Mutating an antibody Fv against a vanilla hydrolase-domain protein

The starting design is an antibody Fv that sits across a patch of loops and neighbouring helical residues on an AB hydrolase-1 domain-containing protein from Vanilla planifolia. All structures and binding outcomes here come from computation, not measurement.

Target sequence: MEAEAISHRMAEVNGIKLHVAEKGEGPVVLFVHGFPDLWYTWRHQIVCLADRGYNAVAPDLRGYGDSDVPSELAAYSILHIVGDLVALIDSLGQDKATRKLKLHSVHHKKKKKKKP

Starting design: VH: QVQLVESGGGLVKPGGSLRLSCVSSGFTLKYYFMSWVRQAPGGGLEWVANINAGSSRTYYVDSVKGRFTSSRDNTKNSLFLQLNSLRAEDTGIYYCTRVHDDYMNWGQGTLVTVSS VL: DVVLTQSPLSLPVILGQPASISCRSSQSVLDPLGQNTLNWFQQRPGQSPRRLIYKASNRASGVPERFSGSGSGTDFTLEISRVEAEDVGIYYCMQMQLRSSTFGQGTKVEIK

Folding the sequences together gives this model.
């Protein structure tokens, strides 16, 4: 139910297609899942931030969910993942240098302050 | 309440086949990464297969590649493990698991015995 | 091809005393995001396994404080500060990743 209120699209960035869940308008907040999750782990935070005037954006990382799954193991390095995220931010059509990027790390129950 | 109930185990001769099922409840199966794990009698645990969240992509331990196939039917909240070309070393209790943040849910297991 | 080697494989302990189990990996078990993928499981006699520790050092919900995990990369340790009777069982380390997972051989803990 809550997941269906969130918009879904495919973004072609950094040479791959990423599934992106998003809601809201305003400053971008990027949510990044880790193993074994999907965008879905952020479903409540997406709605909460959208209601507070943010554009909440949560991709499925390469190899996850509806995003592309490169066959080579070497394609899953941190540099590839970061490259995807930078390209996604650039594709949002705004100067993102001043926006805060919030990151929830993989398998993480306690919140930590991180730039998304 | 999260529940996982395995079934389909039994006694089979080498070279035979079995189809294991895992019926889930208390969560939306398609959003969760799932695993099959087995345990030989008096022996240790061995990972068998991963079934990615949001997709039908599966990964197998080398010893079962080409013989075992896992799938899911999200509309029936069910996972399946097709065991073909069974060998004596495949004997054990087969568990289905839901992998999540700081929790990992386990079923009760189903016994597979491969014996002449 | 990650291989996890536990030491010792059999660990007799005295009630109330500390216990320590080692898990050594043949290669680093950090994921691409730099997180440890190492877990510790307990299997009591006749029961399904339960997770004690995830990401090398985080106690899972409901796990007593006497259990702690440490280590990074290739060398990991599970410690029980004071062994209780209900701690009898087999302990496994496991690395868990998107494409594959691996268990150690298990360490049998028994009270002397």
């Amino acid at each position: 139910m809550e997941a269906e209120a969130i918009s879904h699209r495919m973004a072609e960035v950094n040479g791959i297609k990423l599934h992106v869940a998003e809601k809201g308008e305003g400053p971008v907040v990027l949510f990044v899942h880790g193993f074994p999750d999907l965008w879905y782990t952020w479903r409540h935070q997406i709605v909460c931030l959208a209601d507070r005037g943010y554009n909440a954006v949560a991709p499925d990382l390469r190899g996850y969910g509806d995003s592309d799954v490169p066959s080579e193991l070497a394609a899953y390095s941190i540099l590839h993942i970061v490259g995807d995220l930078v390209a996604l931010i650039d594709s949002l059509g705004q100067d993102k240098a001043t926006r805060k990027l919030k990151l929830h790390s993989v398998h993480h129950k306690k919140k930590k302050k991180k730039k998304p | 309440q999260v529940q996982l109930v395995e079934s389909g185990g039994g006694l089979v001769k080498p070279g035979g086949s079995l189809r294991l099922s895992c019926v889930s409840s208390g969560f939306t199966l398609k959003y969760y990464f799932m695993s099959w794990v087995r345990q030989a009698p008096g022996g240790g645990l061995e990972w068998v297969a991963n079934i990615n969240a949001g997709s039908s992509r599966t990964y197998y331990v080398d010893s079962v590649k080409g013989r075992f196939t896992s799938s899911r039917d999200n509309t029936k909240n069910s996972l399946f493990l097709q065991l073909n070309s069974l060998r004596a070393e495949d004997t054990g209790i087969y568990y289905c698991t839901r992998v999540h943040d700081d929790y990992m849910n386990w079923g009760q297991g189903t016994l597979v015995t491969v014996s002449s | 091809d990650v291989v996890l080697t536990q030491s010792p494989l059999s660990l007799p302990v005295i009630l109330g005393q500390p216990a320590s189990i080692s898990c050594r990996s043949s290669q680093s078990v950090l994921d691409p995001l730099g997180q440890n993928t190492l877990n510790w499981f307990q299997q009591r006699p006749g029961q399904s396994p339960r997770r004690l520790i995830y990401k090398a050092s985080n106690r899972a919900s409901g796990v007593p404080e006497r259990f702690s995990g440490s280590g990074s990369g290739t060398d990991f340790t599970l410690e029980i500060s004071r062994v209780e009777a209900e701690d009898v069982g087999i302990y496994y380390c496991m690395q868990m990743q998107l494409r594959s997972s691996t268990f150690g051989q298990g360490t049998k803990v028994e009270i002397k």

The prefixes H: and L: mark the binder's heavy and light chains, and unprefixed residues belong to the target. Numbering runs sequentially along each chain.

Target F35 and P36 lie against a hydrophobic cluster of H:F33, H:V99, L:M96 and L:L98, the last also reaching Y64. Around them, H:Y31 meets Y40, H:A53 meets L38, and H:R57 rests on V69 while hydrogen bonding to the G65 backbone. L:P32 and L:L33 cover Y76 and I81, and H:D101 sits near the like-charged D37.

The first candidate, H:A53P in CDR-H2, ranks far lower than the start. Proline touches target L38 just as alanine does, and L:Y54 gains contact with target H107, so the contacts do not explain the drop. Proline's constrained backbone and missing amide hydrogen may suit this loop poorly. The start remains the working design.

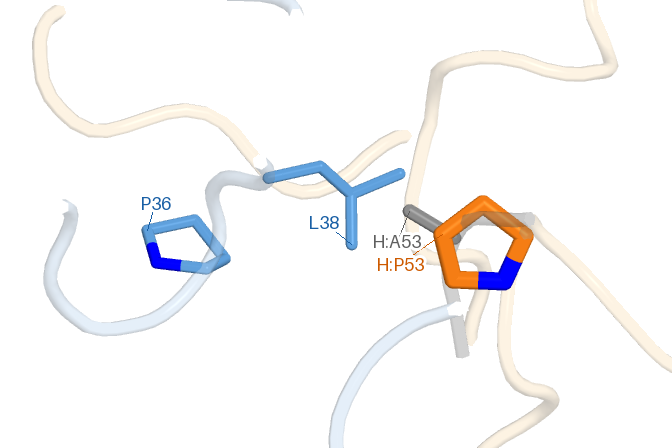
H:A53P is shown with the old side chain in gray, the new one in orange, and target P36 and L38 in blue. These views use one predicted model apiece and draw its polar contacts as dashes; a bond that most other predictions lack is treated as absent in the text.

The candidate H:Y31F/H:D102E is expected to be a much weaker binder. In CDR-H1, phenylalanine keeps the contact with target Y40 but lacks tyrosine's hydroxyl. In CDR-H3, neither acid at H:102 holds a steady contact. The Fv shifts on the target, but this pair alone cannot show which mutation is responsible. Neither is kept.

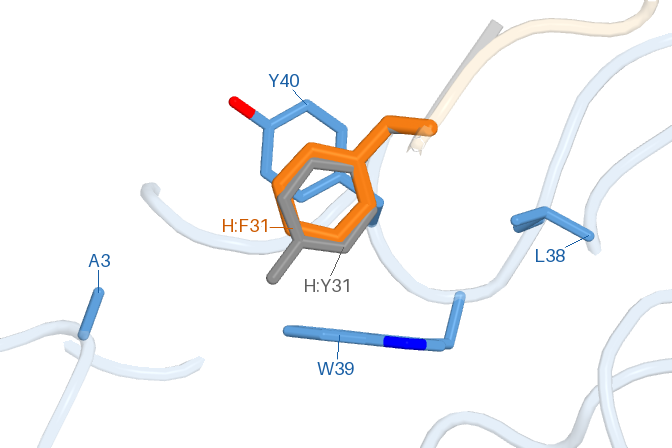
H:Y31F is shown with target L38, W39 and Y40.

Combining H:F33V/H:G54Y/L:R99Y is predicted to diminish binding. Valine still meets target F35 and P36, though with less surface than an aromatic ring offers. H:Y54 lies against L38, G65 and D66, which glycine only grazes, and hydrogen bonds to W39. L:Y99 settles on L73 in place of arginine's glancing contacts, and H:V99 reaches F35 as the Fv shifts. These additions may fail to offset a smaller residue in the central cluster, although the effects cannot be separated. The working design is unchanged.

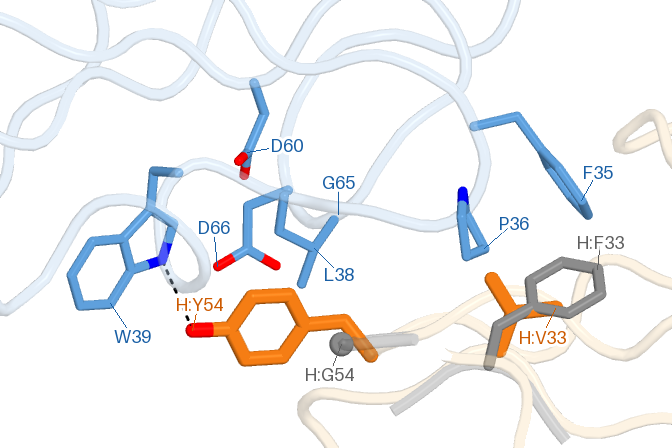
H:G54Y and H:F33V are shown with target F35, P36, L38, W39, G65 and D66.

H:S55T, in CDR-H2, is predicted to stabilize the complex. Serine only brushes target G65, whereas threonine hydrogen bonds with the G65 backbone, partly through its own main chain, and rests against D66 in a shifted binding position. Threonine keeps the hydroxyl and adds a methyl branch, which plausibly improves the fit where glycine leaves the target backbone exposed. This candidate becomes the working design.

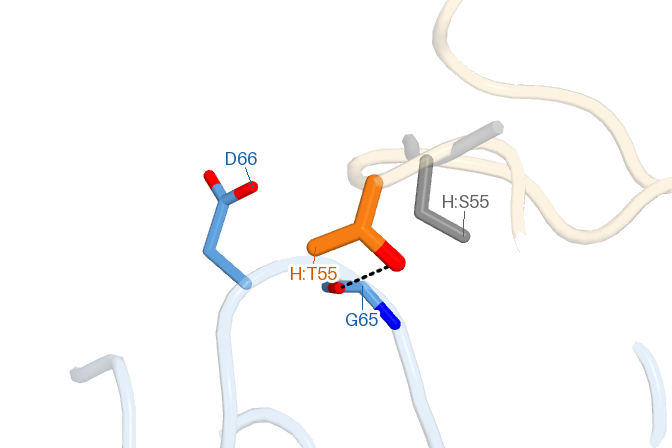
H:S55T is shown with target G65 and D66.

On its own, H:D102E ranks about level with the working design. Neither the shorter nor the longer acid engages the target steadily, and aspartate stays. This suggests that H:Y31F accounts for the earlier pair's large loss, though the background now differs.

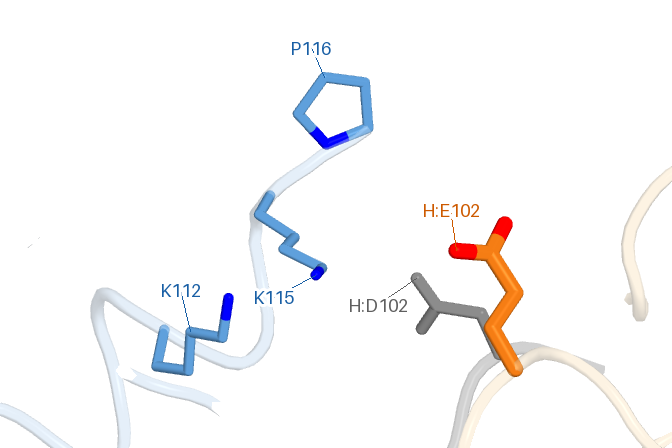
H:D102E is shown with target K112, K115 and P116.

With H:Y31E/H:R57N, the Fv is expected to be a weaker binder. In the working design H:Y31 lies against both W39 and Y40 in a target helix, while glutamate retains only Y40. Asparagine preserves arginine's contact with V69, and H:V99 gains F35. Replacing a ring with a charge beside aromatic residues is a plausible cost, but shortening H:R57 may also matter. Both mutations are dropped.

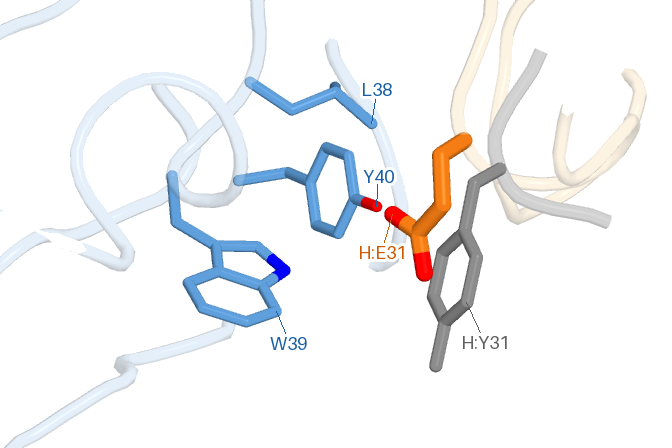
H:Y31E is shown with target L38, W39 and Y40.

The candidate H:Y32V/H:H100T ranks higher. Valine gives up tyrosine's contact with target Y40, and threonine in CDR-H3 skims P36 and D37 as histidine does. Elsewhere, H:R57 gains hydrogen bonds to the G63 and G65 backbone, H:T55 trades its hydrogen bonds to G65 for packing, and L:L98 leaves G63. The benefit may therefore be indirect, arising from how CDR-H2 sits. Neither mutation can be credited alone, and both enter the working design.

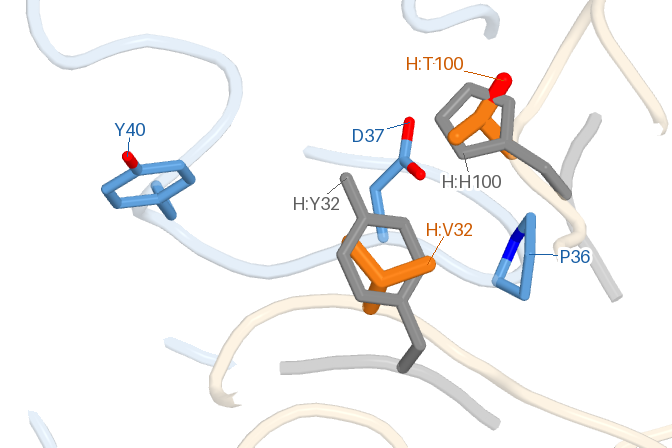
H:H100T and H:Y32V are shown with target P36, D37 and Y40.

Reversing a charge with H:D102R leaves predicted binding essentially unchanged. Aspartate only grazes target H108, and arginine finds no lasting partner, so charge here appears to matter little. The mutation is set aside.

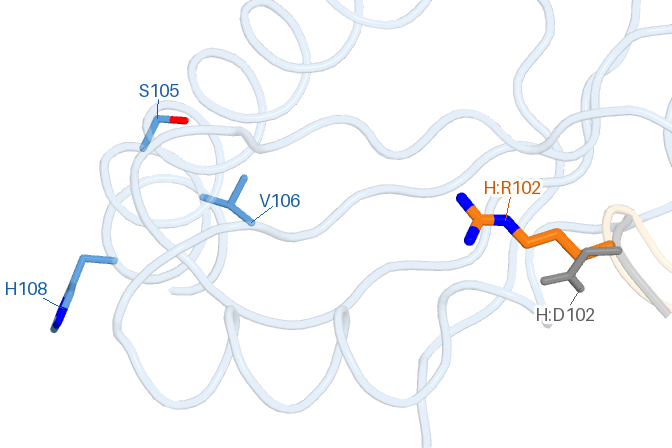
H:D102R is shown with target S105, V106 and H108.

L:Q97G, in CDR-L3, ranks about the same as the working design. Glutamine and glycine both make only marginal contact with target F35, suggesting that the side chain contributes little. L:P32 loses its contact with S77 at no evident cost. The working design stands.

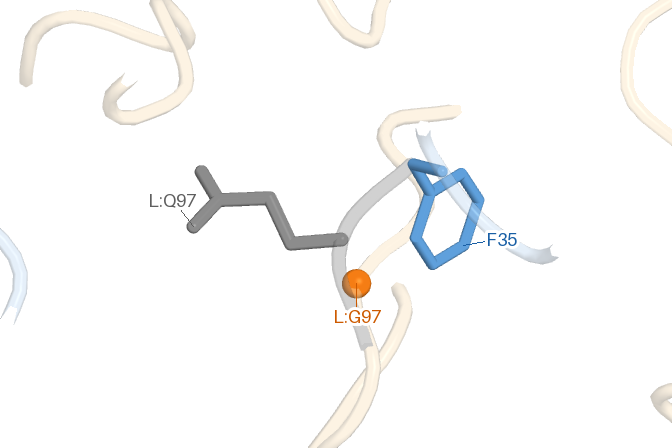
L:Q97G is shown with target F35.

H:K30R, in CDR-H1, is predicted to destabilize the complex. Lysine has no steady partner, while arginine forms a salt bridge with target D66. However, H:R57 loses its hydrogen bond to G63, and L:P32 leaves S77. A salt bridge must repay the cost of removing water from its charges, and this one may not compensate for the changes elsewhere. Lysine stays.

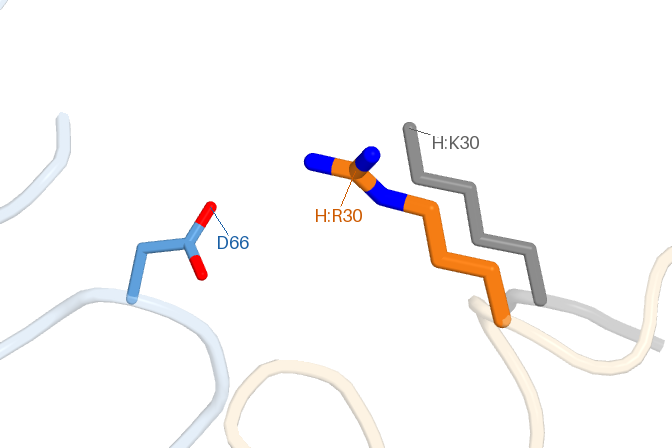
H:K30R is shown with target D66.

The pair H:R57K/L:L98F ranks far lower. Lysine retains the positive charge but loses arginine's hydrogen bonds to target G63 and G65 and its contact with V69. Phenylalanine keeps F35 and exchanges Y64 for Y76, while L:R99 gains L73. Arginine's flat guanidinium group can bridge backbone carbonyls more readily than lysine's amine, making its loss a likely cause, though the bulkier ring at L:98 may contribute. Neither mutation is adopted.

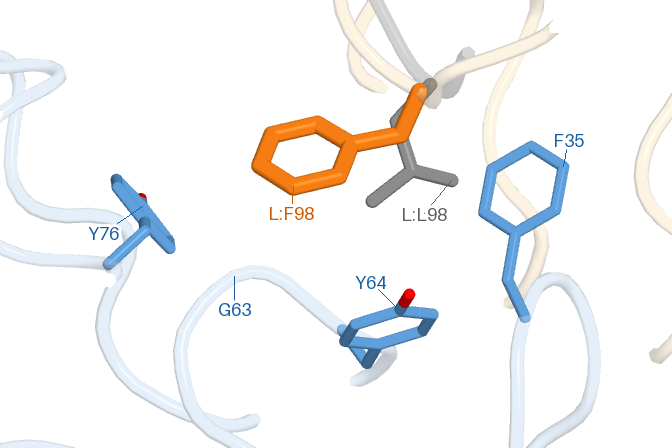
L:L98F is shown with target F35, G63, Y64 and Y76.

Together, H:V32M/H:D102R/L:Q97G are predicted to boost binding. Methionine's long, flexible side chain reaches target Y40, which valine does not, and H:T28 gains a hydrogen bond to the same tyrosine. H:R102 has no steady contact, and L:G97 only brushes F35. Since those two mutations are each neutral alone, methionine is the likeliest source of the gain, although a combined effect remains possible. All three join the working design.

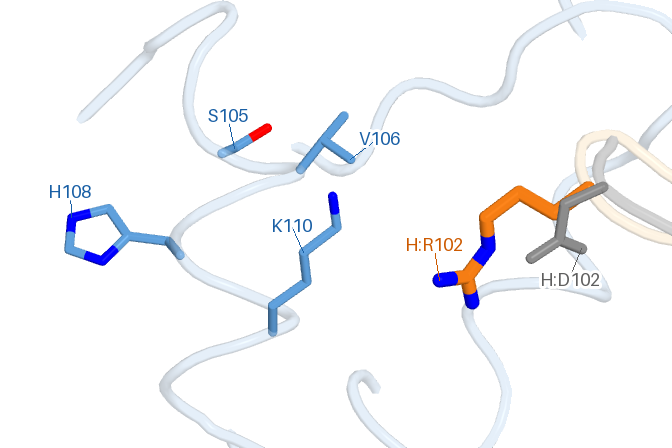
H:D102R is shown with target S105, V106, H108 and K110.

L:L98S makes little difference to predicted binding. Leucine lies against target F35 and Y64, which the small, polar serine scarcely reaches. That packing seems dispensable, perhaps because other binder residues already cover F35. The working design keeps leucine.

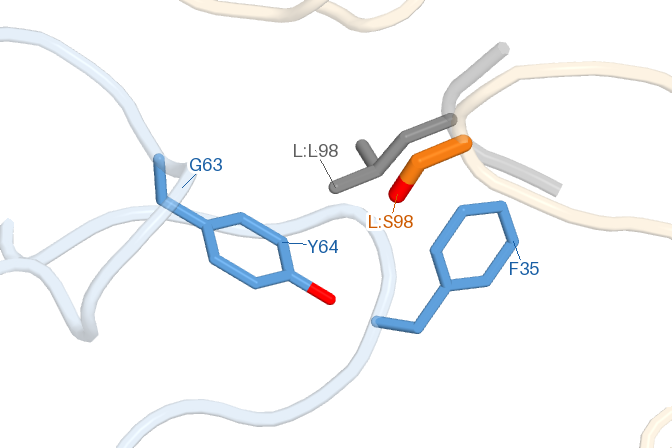
L:L98S is shown with target F35, G63 and Y64.

The candidate L:L98M is expected to bind about as well as the working design. Methionine makes the same hydrophobic contacts with target F35 and Y64. H:R57 loses its hydrogen bond to G63, so losing that bond alone probably does not explain the H:K30R result. Leucine again stays.

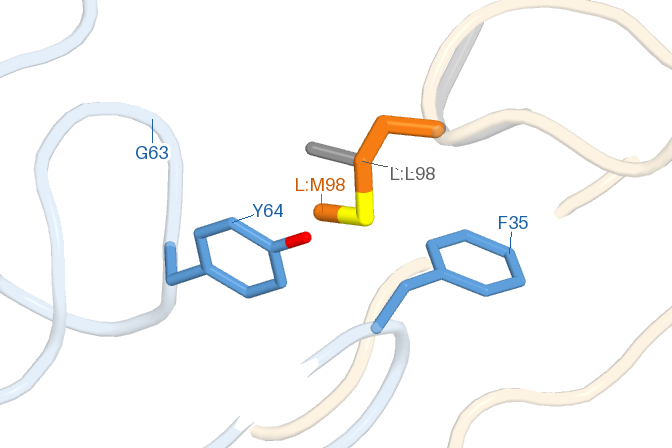
L:L98M is shown with target F35, G63 and Y64.

The best design overall carries H:Y32M/H:S55T/H:H100T/H:D102R/L:Q97G relative to the start. It ranks far higher than the start, and its interface is predicted with confidence.

Final design: VH: QVQLVESGGGLVKPGGSLRLSCVSSGFTLKYMFMSWVRQAPGGGLEWVANINAGTSRTYYVDSVKGRFTSSRDNTKNSLFLQLNSLRAEDTGIYYCTRVTDRYMNWGQGTLVTVSS VL: DVVLTQSPLSLPVILGQPASISCRSSQSVLDPLGQNTLNWFQQRPGQSPRRLIYKASNRASGVPERFSGSGSGTDFTLEISRVEAEDVGIYYCMQMGLRSSTFGQGTKVEIK

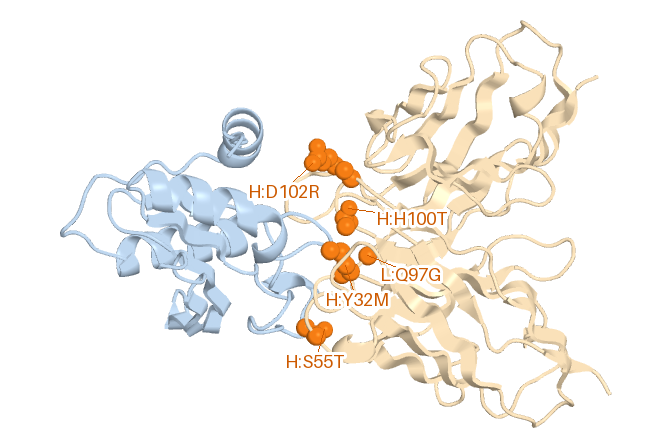
The final complex is shown with the target in pale blue, the binder in pale orange, and side chains that differ from the start as orange spheres.

Against this target, the predictions favor hydrophobic cover over F35 and P36, supplied by H:F33, H:V99 and L:M96. At the helix bearing W39 and Y40, they favor tyrosine at H:31 and methionine at H:32, supported by a hydrogen bond from H:T28. Along the exposed backbone of G63 and G65, they favor threonine at H:55 and the long hydrogen bond donor arginine at H:57. The light chain completes the modelled interface, with L:P32 and L:L33 against the region from Y76 to I81 and L:R99 hydrogen bonding to Y76 and the backbone of P70 and S71.

The predictions tolerate either charge at H:102, glycine at L:97, and serine or methionine at L:98. They disfavor proline at H:53 and arginine at H:30, despite its salt bridge. They also caution against replacing H:Y31, H:F33 or H:R57, although that evidence comes only from combined mutations.